The binder covers a patch of target made mostly of beta strands and the loops at their edges, where exposed aromatic and small hydrophobic side chains lie among a few charged ones. The target is a penicillin-binding C-terminal domain-containing protein from Brachybacterium sp. UMB0905, possibly just one domain of it, and the binder is a 116-residue nanobody.

Target sequence: MGLGGAPALPSGSLLLENVHRSGGVVNAQVRLARAGTVRAYLWDGTTVLGALDATEHRGGNHRITVELAGKAADGATVRLVASLETANGTAAAASPVD

Starting nanobody: QVQLVESGGGLVQPGGRLRLSCAASGFTSRPEIMQWYRQSPGTERELVAAIFVFINIIDYGDSVKGRFTISRDNAKTTVYLEMNSLKPEDTATYYCSAYYRSKNYWGRGTQVTVSS

Co-folded model of the target and the binder:
């Protein structure tokens, strides 16, 4: 199975940086090559533990904060999974949260 | 009332194959994530496969990469798991789950047993 409907944006269109947990939230910087809708999820492999509602952002560097709304399964790695959706395509990235 | 019902489990010999189905009802729009996980008694649940529907990413658990394939029907909310080269270690209850309108949903599970 390949990607669904929209084509992929060029490599580097969405980058995650400085992903870290602080108390009950996960912070990250997102670098966007262009304006679009950003979505993000905290996901432990079986359960979504938090999500950022879809939000429009200009291109450039932005900070996002996602609240943890639950506990990860024992031994599971929580990842921040993010996407940039535009009229011309979609980009995605994921990073472990340490 | 969202409902997830798994089917297709059973007993199979090592090296065999199975296809699991997850019939979903009660969704009025596409769920954001559809996935399979598994659990054996006394163990933690383990990711098998997930589709992040809106961003078109598929992820697999390390232990099943190259052997299992997740897919979904384009016109329906049904999700499938093709399981090849089955090993005794794949024995578990397999659960379908979905993230929809800010809530996690789980099915009851279907048993897969790979006899050694």

Residues are numbered sequentially along each chain, with no antibody numbering scheme. Every structure and effect on binding here is a computed call about a modelled interface, not a measurement. Each mutant is built on the working design, the best so far, and compared with it.

## Mutant 1: E32L

E32, in the binder's CDR1, rests against target Y41. As long as E32L is included, the binder is predicted to underperform the working design. The mutant has no reliable pose, so contacts cannot explain the loss, though leucine's lack of a polar tip may matter. E32 stays.

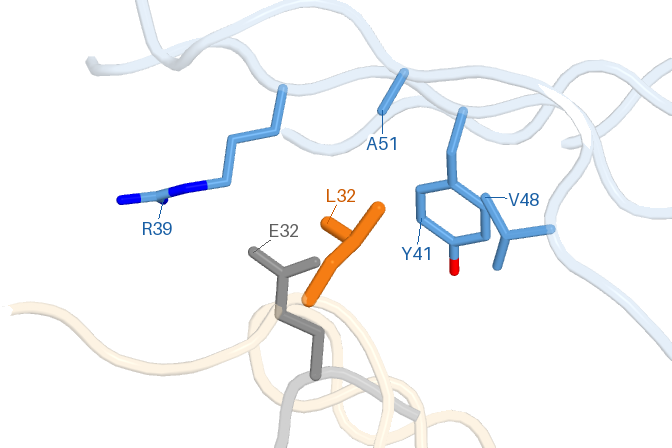
E32L near target R39, Y41, V48 and A51, with the old side chain gray, the new one orange and target residues blue. Only one of the repeated predictions is pictured each time, with dashes for its possible hydrogen bonds; the text goes by what most predictions agree on, which may be fewer bonds.

## Mutant 2: I57W

I57, in CDR2, lies against target A92. Judged against the working design, I57W confers improved predicted binding. The tryptophan keeps that contact and also reaches target W43, V81 and A94. Its broad ring probably covers a hydrophobic stretch of strand that isoleucine is too small to span. W57 joins the working design.

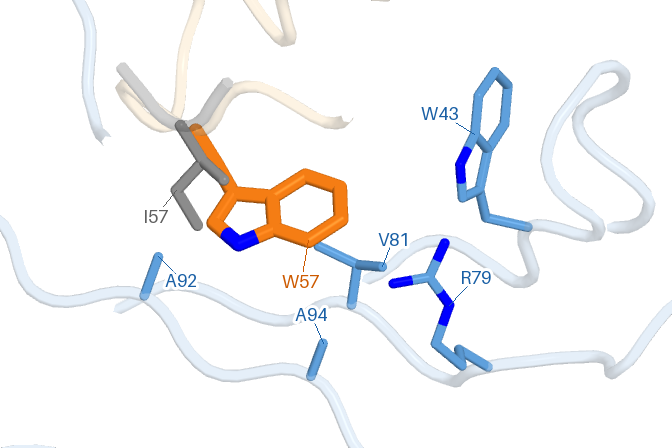
I57W with target W43, R79, V81, A92 and A94.

## Mutant 3: F54E and S102R

F54, in CDR2, leans on target R39, while S102, in CDR3, has no lasting partner. The computed verdict on this pair is an improved binder. E54 makes no steady contact, but R102 forms a salt bridge with target D53. That new charge pair is the likeliest source of the gain, although neither edit is tested alone. Both carry forward.

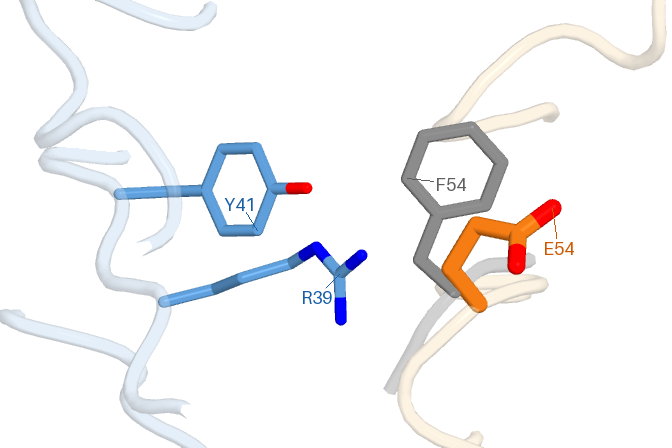
F54E with target R39 and Y41.

## Mutant 4: V53I, S97N, R102K and N104G

Binder V53 has no steady contact, and S97 grazes target T46. R102 pairs with target D53, while N104 lies against target V48 and hydrogen-bonds to its backbone. This mutant's predicted engagement with the target fades sharply.

I53, N97 and G104 hold nothing, and K102 only brushes D53 despite keeping the positive charge. Losing both the salt bridge and the backbone bond plausibly loosens CDR3, but the blame cannot be divided. All four edits are dropped.

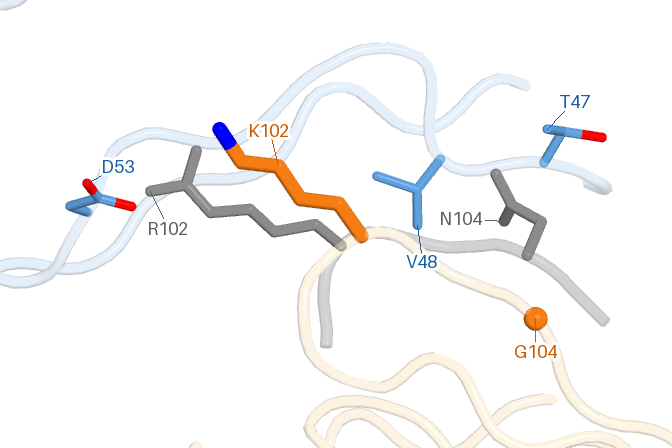
N104G and R102K with target T47, V48 and D53.

## Mutant 5: R30K

R30, in CDR1, makes no steady contact with the target. With R30K included, the binder is expected to track the working design closely. Lysine finds no partner either, as might be expected of a like-for-like swap away from the interface. The working design keeps R30.

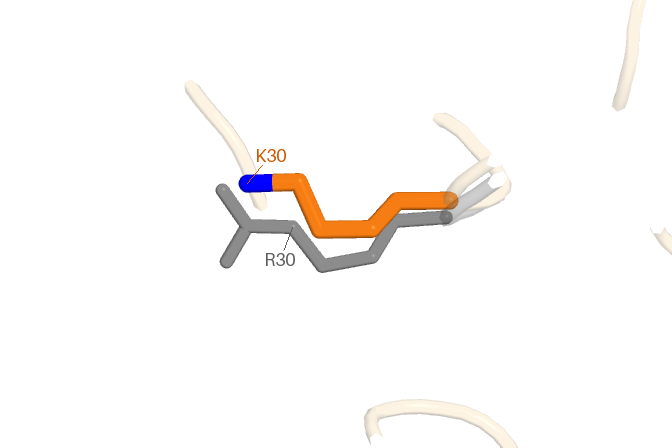
R30K, with no target residue close enough to draw.

## Mutant 6: I58M

I58, in CDR2, just brushes target L3. Against the working design, I58M confers greatly diminished binding in the model. Methionine has no steady contact, the pose shifts, and binder Q35 loses its hydrogen bonds to target W43 and the T46 backbone. So light a contact hardly explains so large a loss; perhaps the branched isoleucine supports the shape of CDR2. I58 stays.

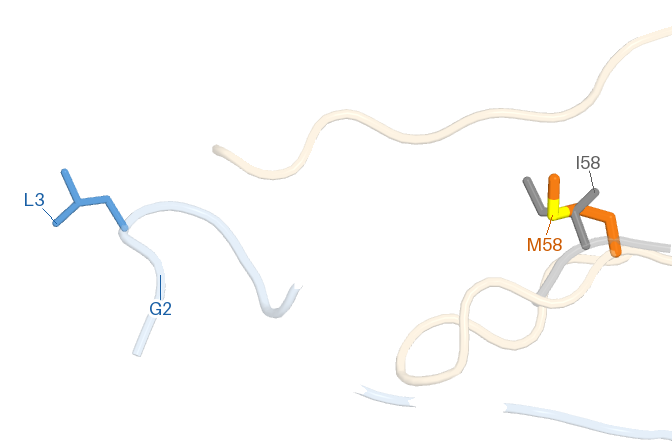
I58M with target G2 and L3.

## Mutant 7: A50N, F52G, N56S and D59H

In the binder's CDR2, A50 sits against target W43, F52 covers Y41, W43 and V81, and N56 skims the target's N-terminal residues. D59 touches W43 and forms a salt bridge with target R79. The predicted verdict is a severely impaired binder.

No dependable pose emerges. Removing the F52 ring and putting a polar group at position 50 could undo the hydrophobic packing around W43, but no single edit can be blamed. None is kept.

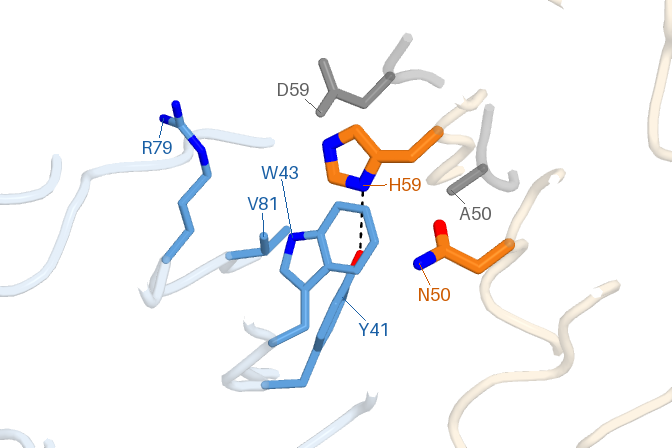
D59H and A50N with target Y41, W43, R79 and V81.

## Mutant 8: D59H

Here D59, which contacts target W43 and R79, changes alone. The mutant's engagement with the target likely fades. Histidine still touches W43, but the R79 salt bridge disappears, as do the hydrogen bonds from binder R45 to target T46 and T47. A mostly neutral ring is probably a poor substitute for a carboxylate near arginine. The loss is smaller than in mutant 7, suggesting that the other edits there added damage. D59 stays.

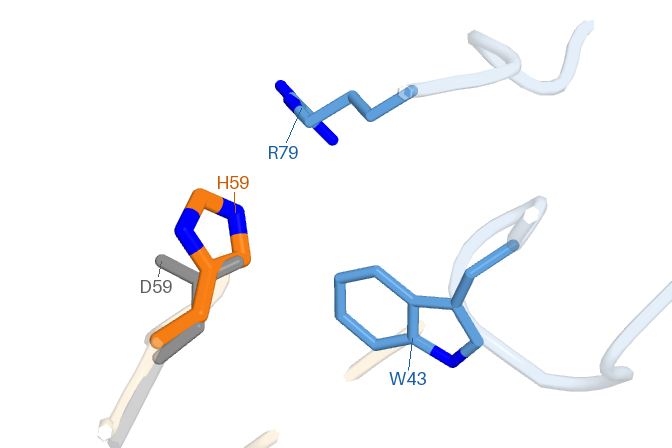
D59H with target W43 and R79.

## Mutant 9: I55A

I55, in CDR2, presses against target S83 and A92. As long as I55A is included, the binder is predicted to outbind the working design. A55 makes a backbone hydrogen bond to target T90, and binder E54 now meets target R39. A smaller side chain may let the loop settle closer to the strands. A55 is carried forward.

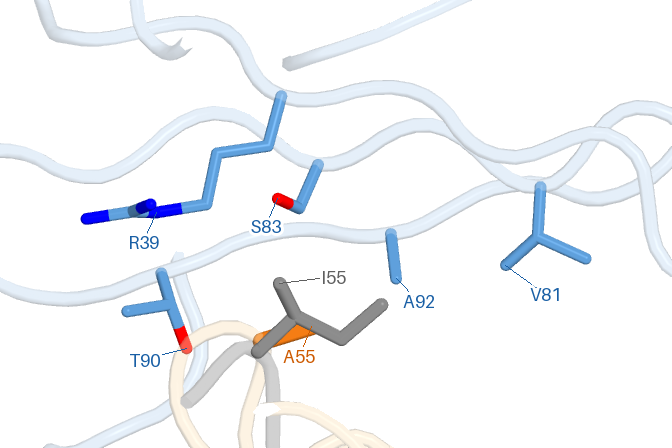
I55A with target R39, V81, S83, T90 and A92.

## Mutant 10: Y99W

Y99, in CDR3, nestles against target Y41, V48 and A51. Judged against the working design, Y99W confers diminished predicted binding. Tryptophan touches the same residues, while the contacts around target W43 and T46 rearrange and binder Q35 loses its hold on both. The bigger ring may disturb the fit without reaching anything new. Y99 stays.

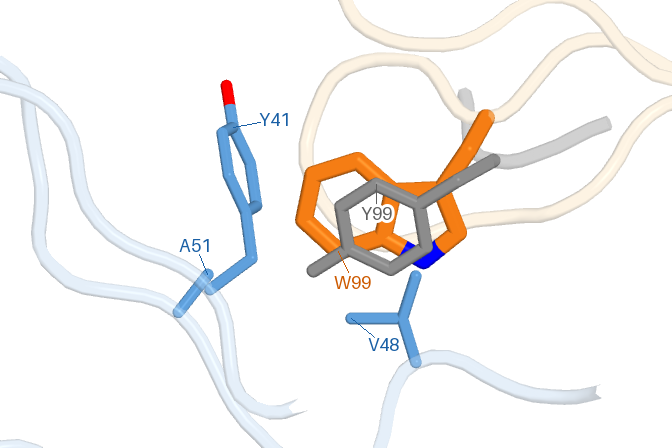
Y99W with target Y41, V48 and A51.

## Mutant 11: R30K, I33V, Y100V and N104Y

Binder R30 and Y100 have no steady contacts, and I33 touches target Y41. N104 lies along target T47 and V48, hydrogen-bonding to the V48 backbone. The computed verdict is an improved binder.

The pose shifts. V33 now meets V48, Y104 preserves the asparagine's contacts, and K30 and V100 remain unengaged. Elsewhere in the binder, E32 gains a hydrogen bond to Y41, Y37 gains one to the target's T46 backbone, and F52 reaches V48, while Q35 lets go of W43 and T46.

A snugger fit around Y41 and V48 may explain the gain. R30K made no evident difference alone, and the other edits cannot be separated. All four enter the working design.

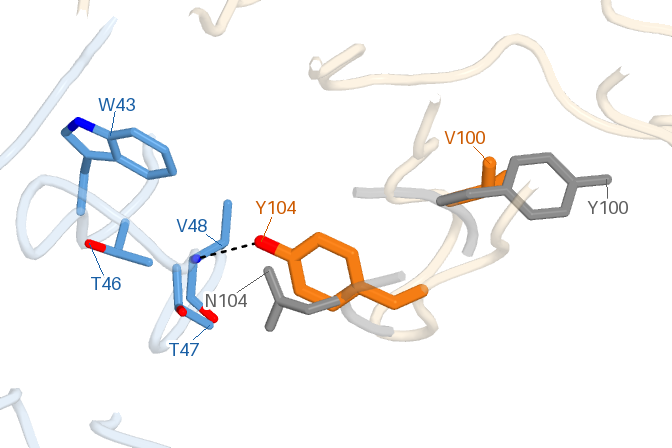
N104Y and Y100V with target W43, T46, T47 and V48.

## Mutant 12: E32Q, E54N, D59A and Y104A

Binder E32 and D59 hydrogen-bond to target Y41 and W43, respectively. E54 touches target R39 and sits near the like-charged E85, and Y104 holds target T47 and V48. Predicted engagement with the target falls steeply in this mutant.

The pose moves, Q32 and A59 keep their packing but lose the hydrogen bonds, and A104 loses contact. N54 removes the charge repulsion and bonds to Y41, which apparently cannot offset the combined losses. The edits are discarded.

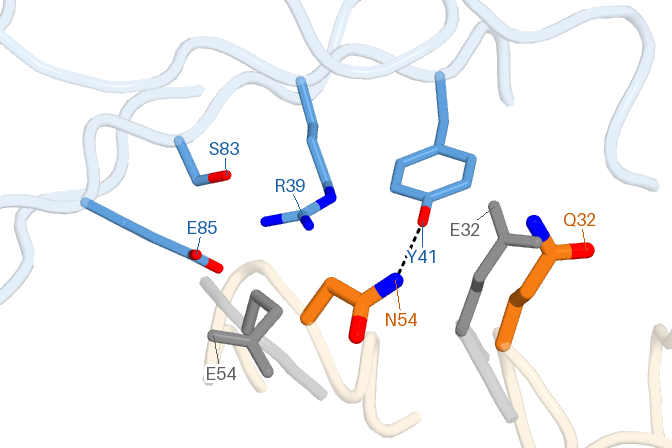
E54N and E32Q with target R39, Y41, S83 and E85.

## Mutant 13: Y99V

Binder Y99 still lies against target Y41, V48 and A51. With Y99V included, the binder is expected to fall far short of the working design. Valine only grazes V48, and both the E32 hydrogen bond to Y41 and the R102 salt bridge to target D53 disappear. Together with Y99W, this suggests a site sized for tyrosine, whose ring may also steady nearby contacts. Y99 is retained.

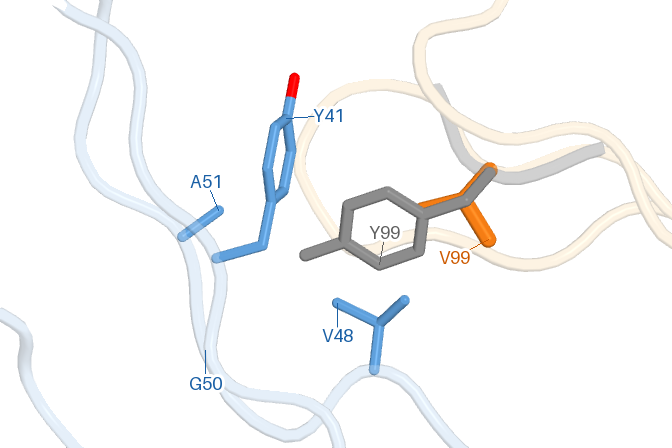
Y99V with target Y41, V48, G50 and A51.

## Mutant 14: A55V

In the current pose, binder A55 lightly touches target A82, S83, T90 and A92. Relative to the working design, A55V confers diminished binding in the model. Valine packs against S83 and A92, just as isoleucine did. Both branched residues trail alanine, so bulk here probably holds the loop away, even though it makes contact. A55 stays.

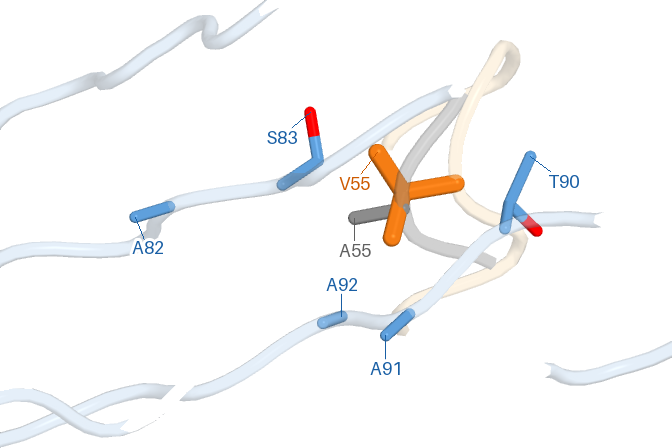
A55V with target A82, S83, T90, A91 and A92.

## Mutant 15: F52Y

Binder F52 sits amid target Y41, W43, V48 and V81. The predicted verdict on F52Y is a badly impaired binder. No reliable pose is available to inspect. Tyrosine adds only a hydroxyl, which in such hydrophobic surroundings may lack both room and a hydrogen-bonding partner. F52 stays.

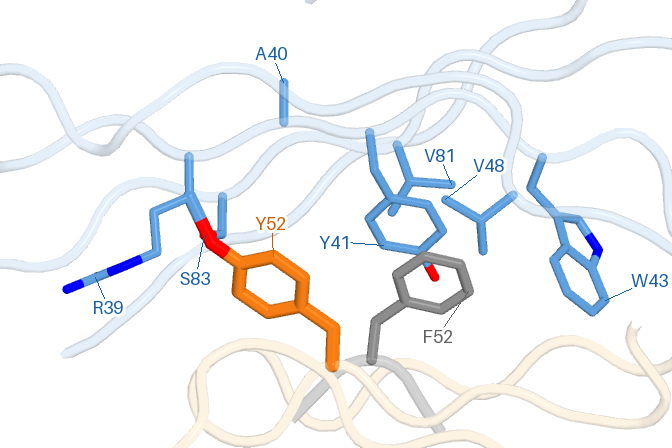
F52Y with target R39, Y41, W43, V48 and V81.

## Mutant 16: V33L

V33, in CDR1, rests on target V48. The V33L mutant's engagement with the target likely weakens. Leucine meets target W43 instead, and binder F52 also loses touch with V48. The longer side chain may crowd the neighboring ring out of position. V33 is retained.

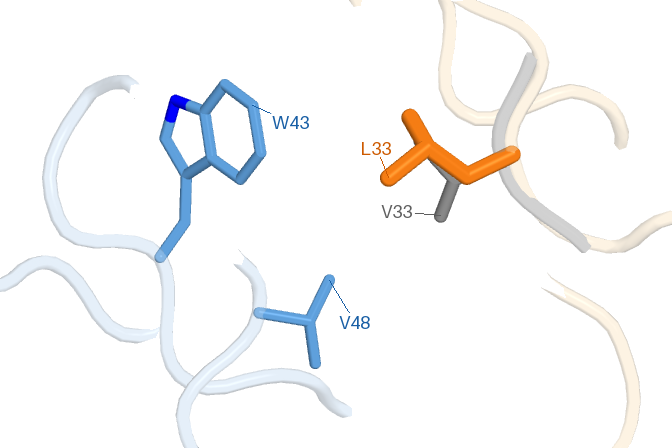
V33L with target W43 and V48.

## Mutant 17: E32L, V33Y, W57R and Y99R

Binder E32 bonds to target Y41, and V33 touches V48. W57 covers target W43, V81 and A94, while Y99 covers Y41, V48 and A51. As long as these edits are included, the binder is predicted to trail the working design by a wide margin.

The model settles on no trustworthy pose. Charged arginines replace two rings on largely hydrophobic surfaces, position 33 grows bulkier, and E32L has already fared poorly alone. Any of these could contribute, and none is kept.

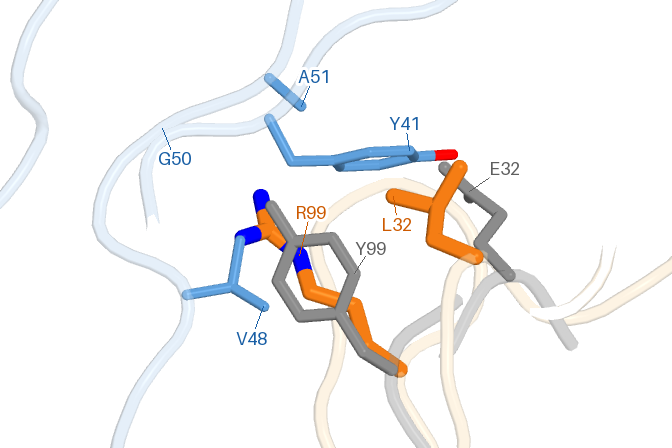
Y99R and E32L, laid onto the earlier design's pose, with target Y41, V48, G50 and A51.

## Mutant 18: E32Y

Binder E32 both packs against and hydrogen-bonds to target Y41. Judged against the working design, E32Y confers diminished predicted binding. Tyrosine touches Y41 and target R39, but the hydrogen bond is gone. With leucine also unfavorable, the position seems to prefer a carboxylate to extra hydrophobic surface. E32 stays.

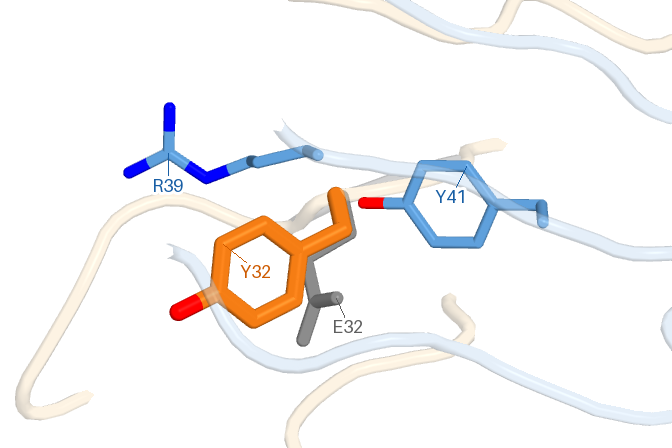
E32Y with target R39 and Y41.

## What this target wants

The best design overall is mutant 11, predicted to bind far better than the starting nanobody, with a confidently modelled interface. It carries R30K, I33V, F54E, I55A, I57W, Y100V, S102R and N104Y.

Final nanobody: QVQLVESGGGLVQPGGRLRLSCAASGFTSKPEVMQWYRQSPGTERELVAAIFVEANWIDYGDSVKGRFTISRDNAKTTVYLEMNSLKPEDTATYYCSAYVRRKYYWGRGTQVTVSS

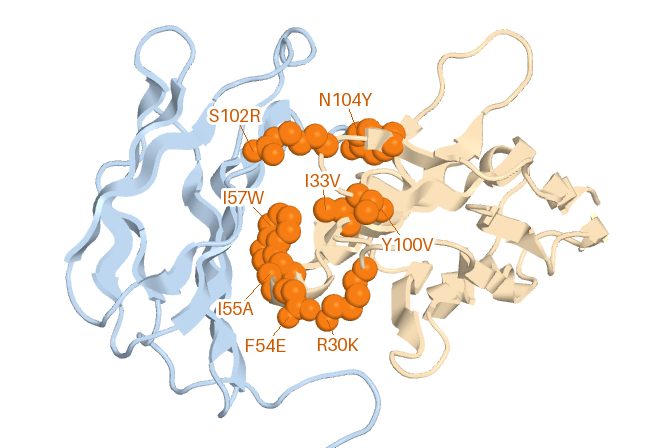
The final complex, with the target pale blue, the binder pale orange and side chains that differ from the start shown as orange spheres.

The predictions favor well-fitted aromatic rings over the target's hydrophobic patch of Y41, W43, V48 and V81. On the binder, that means phenylalanine at 52, tryptophan at 57 and tyrosine at 99. Compact side chains do better close by, with valine preferred to leucine at 33 and alanine to valine or isoleucine at 55. Isoleucine at 58 is worth keeping despite its light contact.

Around this core, the predictions favor polar anchors: glutamate at 32 for target Y41, and aspartate at 59, which pairs with target R79 in earlier poses and bonds to W43 in the final one. Arginine at 102 for target D53 and a residue at 104 that holds the target's V48 backbone also look useful, though that evidence comes only from combined edits.

The changes to avoid, by these predictions, are a hydroxyl on the ring at 52, a larger or much smaller residue at 99, added bulk at 33 or 55, and loss of the carboxylate at 32 or 59.